Client: The target is a bacterial plasmid stabilization protein: MKFIIRSTARQDILNQFIYLIDQGVPNVASRFVDAVDETISRLTKQPNIGMPKKLKNPRLQGIRKWPVKGFEVVWIYYLVTKDALRVIRVLHGKRDINRILDSERD

The starting nanobody, numbered sequentially along its chain, is: QVQLVETGGGLVQPGGSLRLSCTASGFDFEPPLETWYRQAPGKQRELVAVIFVDDGRTNYTDSVRGRFTISRDNTKNMVYLQMNSLKPEDTAVYYCNVFLAPSWGQGTQVTVSS

Predicted complex (target, then binder):
Amino acid sequence: MKFIIRSTARQDILNQFIYLIDQGVPNVASRFVDAVDETISRLTKQPNIGMPKKLKNPRLQGIRKWPVKGFEVVWIYYLVTKDALRVIRVLHGKRDINRILDSERD
Amino acid sequence: QVQLVETGGGLVQPGGSLRLSCTASGFDFEPPLETWYRQAPGKQRELVAVIFVDDGRTNYTDSVRGRFTISRDNTKNMVYLQMNSLKPEDTAVYYCNVFLAPSWGQGTQVTVSS
Repeated sequence: MKFIIRSTARQDILNQFIYLIDQGVPNVASRFVDAVDETISRLTKQPNIGMPKKLKNPRLQGIRKWPVKGFEVVWIYYLVTKDALRVIRVLHGKRDINRILDSERD
Repeated sequence: QVQLVETGGGLVQPGGSLRLSCTASGFDFEPPLETWYRQAPGKQRELVAVIFVDDGRTNYTDSVRGRFTISRDNTKNMVYLQMNSLKPEDTAVYYCNVFLAPSWGQGTQVTVSS
């Protein structure tokens, strides 16, 4: 199936990349982006392996989460439609996930 | 559609210099940063250099720091990689890319050989 990375998820990935660059580890930053791509590719082939997550936000009904391979403190939050896997957010697991996602508008 | 065109590669002797150019077009948003990667035969593609579009700051992988310079011409929407003091281990296909658009151009071959 196809995938779509929403603008907020693009910003999440960019922020992690910039953080790693600023820590002086550009090769780790590159590996993180590759790991996100590999993980999304796996999810497009097996979209139901992600764990369902209950949220108060009705716009995100059916949301699932799956960790980034090799960066397992970072999680991909996604929705599955008939035609596409939609990456909603890519968030560090120590953040307040429920608050972030319950306030997600689109 | 995103299009990336790399030019300026060639054959040079060790210690020589090359300047690579990248034209990037077809974006529906301004990319926040631009990158150069390289891939030698049988190896994984590796990051070489980053330039941030908003403030022009740069970062480099350790193997090229002090020898390579990434720069951008905002008026022409062009990205450059000045490569000095070239070594045989710099031999690779060089690719430019923009963040969050993982489409790749054909790249430009750099060969450093005596």

Consultant: All structures and binding outcomes here are computed predictions, and none has been measured.

Client: With F to V at position 52 and P to Y at position 102, is the nanobody predicted to bind less or more avidly?

Consultant: About equally, so the start remains the running best. In CDR2, F52 lies against target I18 and I21, whereas the smaller V only grazes I18. The salt bridge from binder R57 to target D22 also goes. In CDR3, Y102 reaches target V33 and D37, where P has no steady contact, perhaps offsetting those losses.

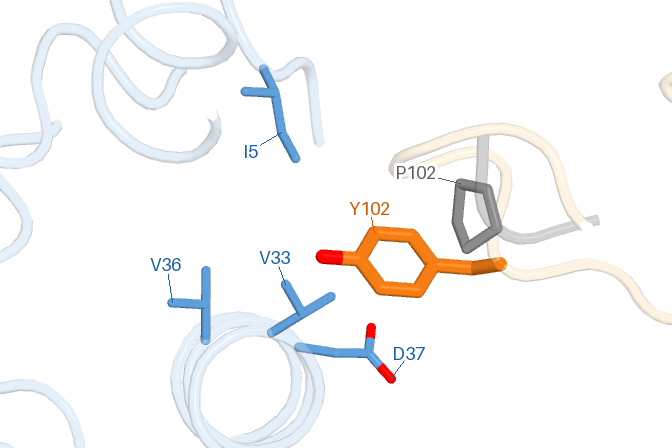
P to Y at position 102 near target I5, V33, V36 and D37, with the old side chain gray, the new one orange and target residues blue. Here and below, any dashes link polar atoms that lie close in one sampled model; the text follows the consensus of the predictions, so the two can differ.

Client: Quick check on N to D at position 59 with P to V at position 102: gain, loss or wash?

Consultant: A predicted loss. N59, in CDR2, originally rests on target I21, but this mutant has no reliable placement on the target. A negative charge near target D22 could be unwelcome, though the two edits can't be separated.

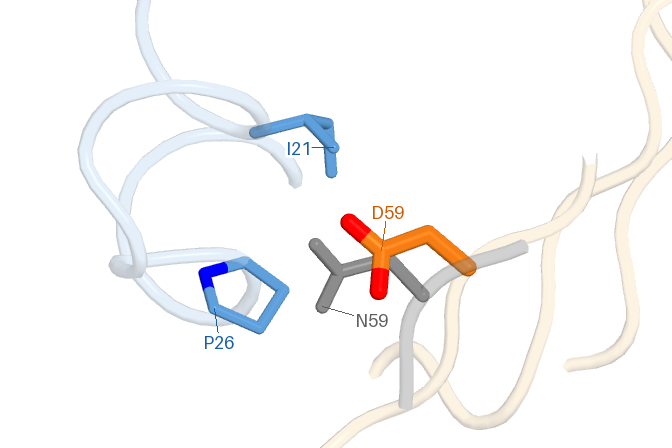
N to D at position 59, with target I21 and P26.

Client: Is it true that F to G at position 29 with R to W at position 57 would leave binding unaffected?

Consultant: No, predicted binding drops sharply, and the complex is uncertain. F29, in CDR1, only brushes target R10, but glycine may loosen that loop. W57, in CDR2, cannot replace the arginine's charge pairing with target D22 and adds bulk. Either edit could be responsible.

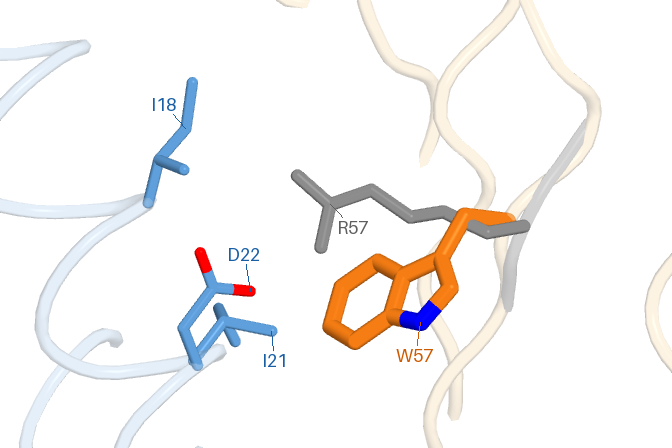
R to W at position 57, overlaid on the earlier design's pose, with target I18, I21 and D22.

Client: Do P to R at position 32 and F to I at position 52 leave binding unchanged?

Consultant: Yes, essentially unchanged in the prediction, so neither is carried forward. In CDR1, R32 keeps the proline's contact with target L14 and adds a hydrogen bond to target Q11. I52 holds target I18 but lets go of I21, while binder V50 picks up target F17. The gains and losses may cancel.

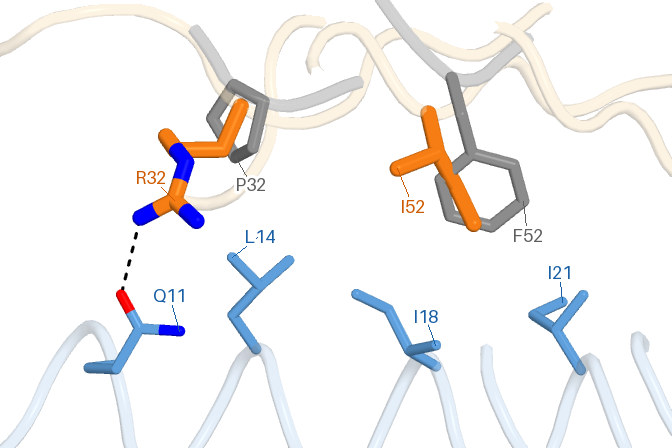
P to R at position 32 and F to I at position 52, with target Q11, L14, I18 and I21.

Client: Would you keep or drop a mutant with L to F at position 33, F to V at position 52 and R to H at position 57?

Consultant: Drop it; predicted binding suffers badly, and no convincing complex emerges. L33, in CDR1, sits against target L14 and F17, where a ring may be too bulky. The mutant also shrinks a side chain touching target I18 and I21 and gives up the arginine paired with target D22, so the cause is unresolved.

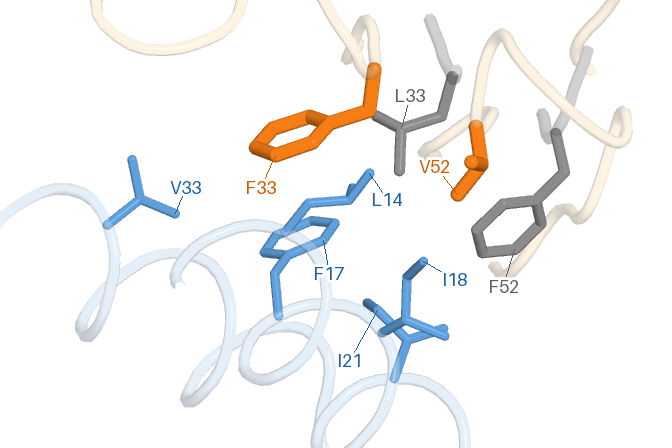
L to F at position 33 and F to V at position 52, with target L14, F17, I18, I21 and V33.

Client: Is the mutant with F to L at position 52, F to L at position 99 and L to V at position 100 stronger or weaker than the running best?

Consultant: Neither; it is predicted to be on par, and the start stays. L52 keeps target I18 but not I21. In CDR3, L99 retains target I13, L14 and V33 but loses F17, which binder V50 now touches. V100 keeps target I13 and trades R10 for I5. This hydrophobic face seems to accept smaller nonpolar side chains.

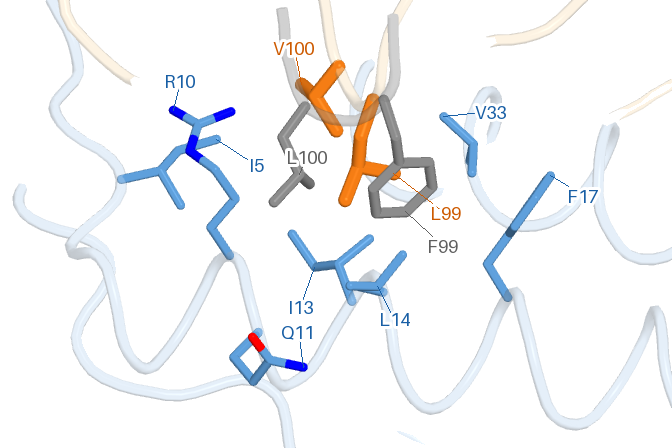
F to L at position 99 and L to V at position 100, with target I5, R10, Q11, I13, L14, F17 and V33.

Client: Take L to V at position 33, R to S at position 57 and F to R at position 99. Less or more avid?

Consultant: Far less avid, by prediction, with no dependable binding geometry. F99 normally nestles among target I13, L14, F17 and V33, and burying a charge there is probably costly. The edits at 33 and 57 also disturb contacts with target L14, F17 and D22, so R99 is only a suspect.

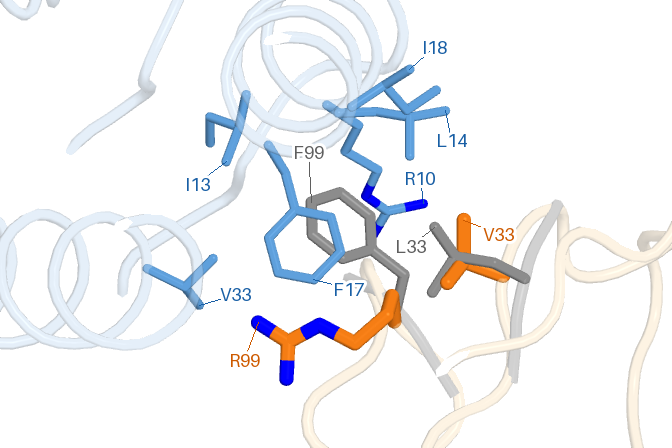
F to R at position 99 and L to V at position 33, overlaid on the earlier design's pose, with target R10, I13, L14, F17, I18 and V33.

Client: F to Q at position 52 with R to S at position 57: gain, loss or wash?

Consultant: A computed loss. The pair removes both the ring against target I18 and I21 and the salt bridge to target D22. The mutant's placement is too uncertain to say what replaces them, if anything.

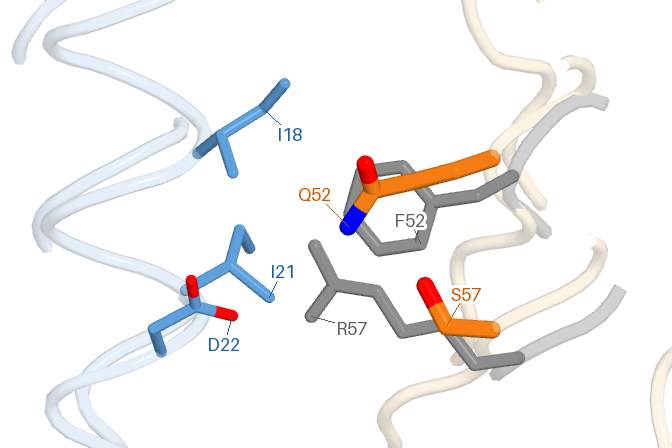
F to Q at position 52 and R to S at position 57, with target I18, I21 and D22.

Client: Would P to L at position 32 with L to A at position 33 leave binding unaffected?

Consultant: No, predicted binding rises, and this becomes the running best. L32 keeps target L14 and extends to R10. A33 gives up target F17 and just skims L14, while binder F52 now reaches both. The small alanine may make room for its neighbors to settle onto the helix, though the credit belongs to the pair.

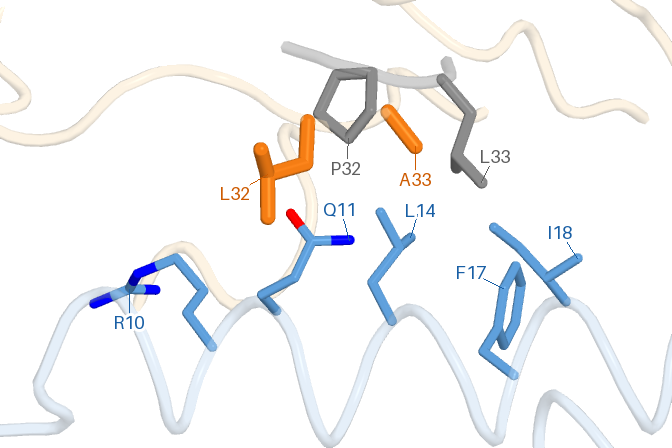
P to L at position 32 and L to A at position 33, with target R10, Q11, L14, F17 and I18.

Client: On that new base, do V to I at position 53 and F to L at position 99 leave binding unchanged?

Consultant: No, predicted binding goes down. Position 53, in CDR2, has no steady target contact with either residue. L99 keeps target L14, F17 and V33 but loses I13. Binder L32 also slips off target R10, while binder L100 gains target V33. These small shifts don't reveal which edit matters.

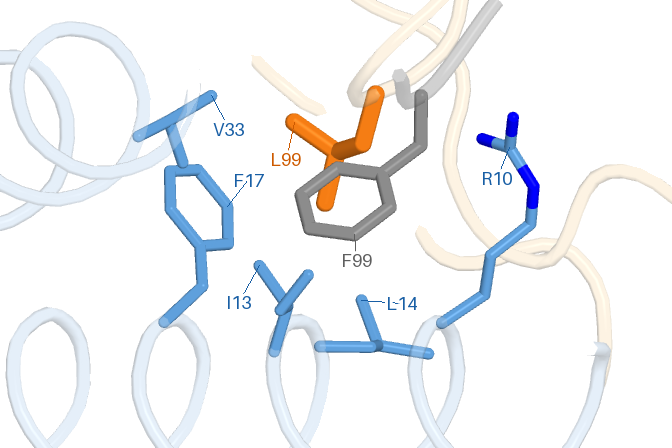
F to L at position 99, with target R10, I13, L14, F17 and V33.

Client: Keep or drop F to Q at position 52, R to S at position 57 and F to L at position 99?

Consultant: Keep them; predicted binding improves, making this the running best. Q52 touches only target I18, giving up L14 and F17. S57 loses the salt bridge, but binder N59 now hydrogen bonds to target D22, and framework L47 gains target I21. L99 holds all four of the phenylalanine's partners, and binder L100 trades target R10 for V33. All three edits appear in earlier losing mutants, so their value seems to depend on the surrounding residues.

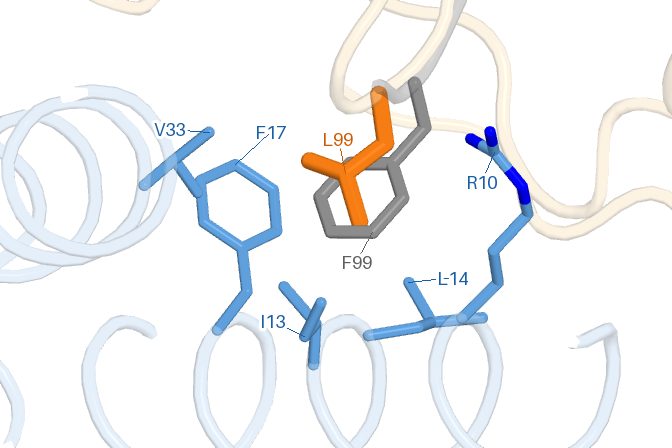
F to L at position 99, with target R10, I13, L14, F17 and V33.

Client: Is the mutant with P to V at position 31 and D to S at position 54 stronger or weaker?

Consultant: Stronger in the prediction, so it takes over as the running best. Neither position has a steady target contact before or after, so contacts don't explain it. Replacing a CDR1 proline or removing a CDR2 charge might help indirectly.

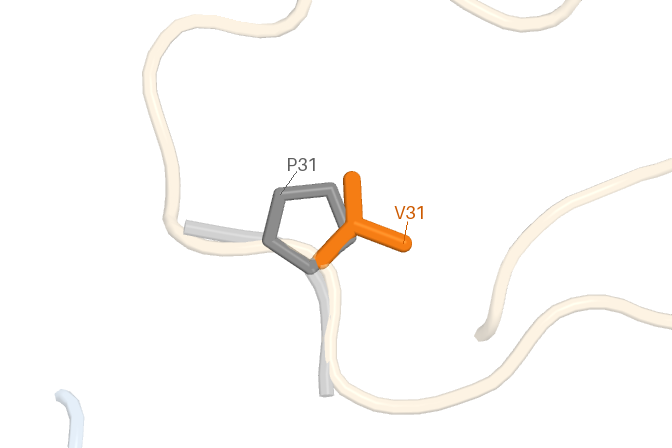
P to V at position 31, with no target residue close enough to be drawn.

Client: With N to G at position 59 and L to F at position 100, is binding less or more avid?

Consultant: Less avid, as modelled. G59 loses the hydrogen bond to target D22 and most of the contact with I21. F100 adds target I5, V36 and D37 to I13 and V33, and binder E34 forms a salt bridge with target R10. However, binder F29 and L32 both leave R10, and L32 leaves Q11 too. The new contacts apparently don't repay the lost ones.

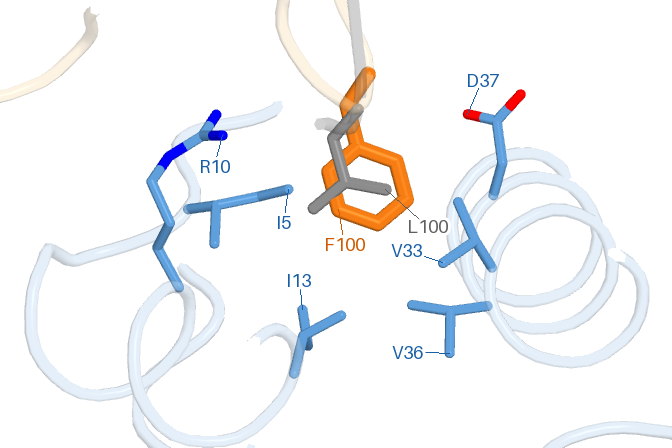
L to F at position 100, with target I5, R10, I13, V33, V36 and D37.

Client: F to Q at position 29 with L to I at position 100: gain, loss or wash?

Consultant: A predicted loss. Q29 stays against target R10 and adds a hydrogen bond to it, and a backbone hydrogen bond links binder E30 to R10 too. But I100 keeps target I13 while swapping V33 for I5, and binder V50 loses target I18. Hydrogen bonds that compete with water may be poor compensation for that hydrophobic packing.

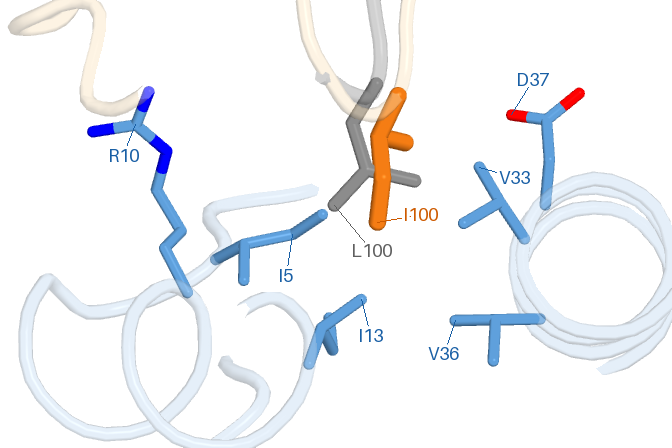
L to I at position 100, with target I5, R10, I13, V33, V36 and D37.

Client: Would F to Y at position 29, A to M at position 33 and N to L at position 59 leave binding unaffected?

Consultant: No, predicted binding falls steeply. Y29 still lies on target R10. L59 touches target I18 and I21 but cannot hydrogen bond to D22. M33 adds target F17 to L14, while binder L99 loses F17, binder L100 loses target I13 and binder V50 loses target I18. The longer methionine may crowd its neighbors, though no mutant isolates it.

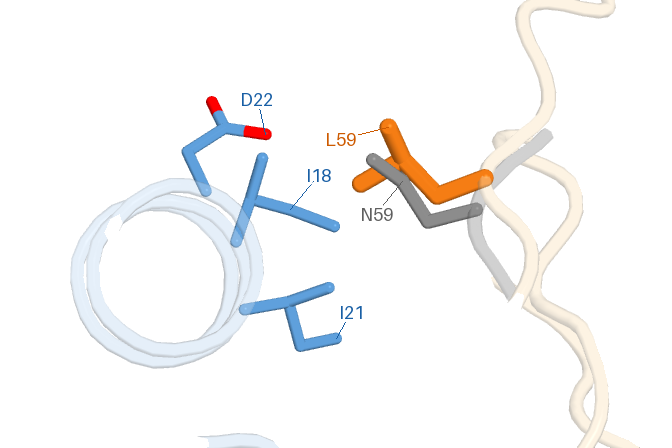
N to L at position 59, with target I18, I21 and D22.

Client: Do F to L at position 29 and N to D at position 59 leave binding unchanged?

Consultant: No, computed binding goes far down. L29 hardly reaches target R10, which the ring lies against. D59 keeps target I21 but replaces the hydrogen bond to D22 with a negative charge close to that acid, which likely repels it. Binder T61 also loses target P26, and binder L99 loses target I13.

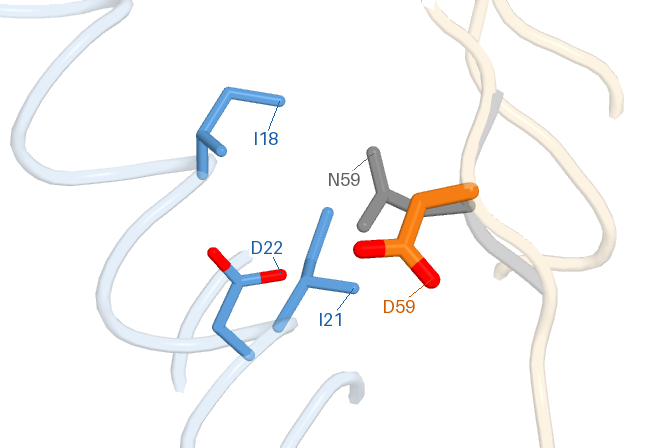
N to D at position 59, with target I18, I21 and D22.

Client: Which design is best overall, and what does this target want?

Consultant: The best carries V31, L32, A33, Q52, S54, S57 and L99. It is predicted to bind far better than the start, with a confidently modelled interface: QVQLVETGGGLVQPGGSLRLSCTASGFDFEVLAETWYRQAPGKQRELVAVIQVSDGSTNYTDSVRGRFTISRDNTKNMVYLQMNSLKPEDTAVYYCNVLLAPSWGQGTQVTVSS

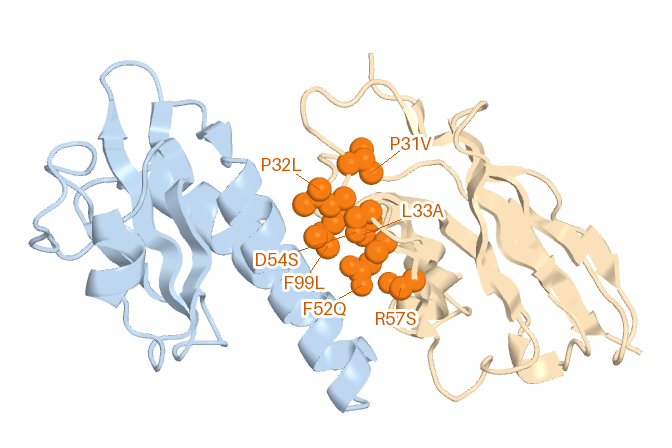
The final complex, with the target pale blue, the binder pale orange and side chains that differ from the start as orange spheres.

The predictions favor nonpolar coverage of the target's helical face at I13, L14, F17, I18, I21 and V33. Binder L99 and L100 cover the I13 and V33 side, while L47 and V50 meet F17 and, between them, I18 and I21. Framework L47 and T61 rest on target P26. In CDR1, the favored arrangement is a ring at 29 against target R10, leucine at 32 across target R10, Q11 and L14, and a small residue at 33. In CDR2, it is a neutral amide at 59 that hydrogen bonds to target D22. In that setting, Q52 suffices against target I18, and the salt bridge from position 57 is dispensable.

The predictions argue against an acid at 59, a charge at 99 and bulk at 33, and neither replacement for L100 in the improved design comes out ahead. Because every mutant combines edits, these preferences remain inferences.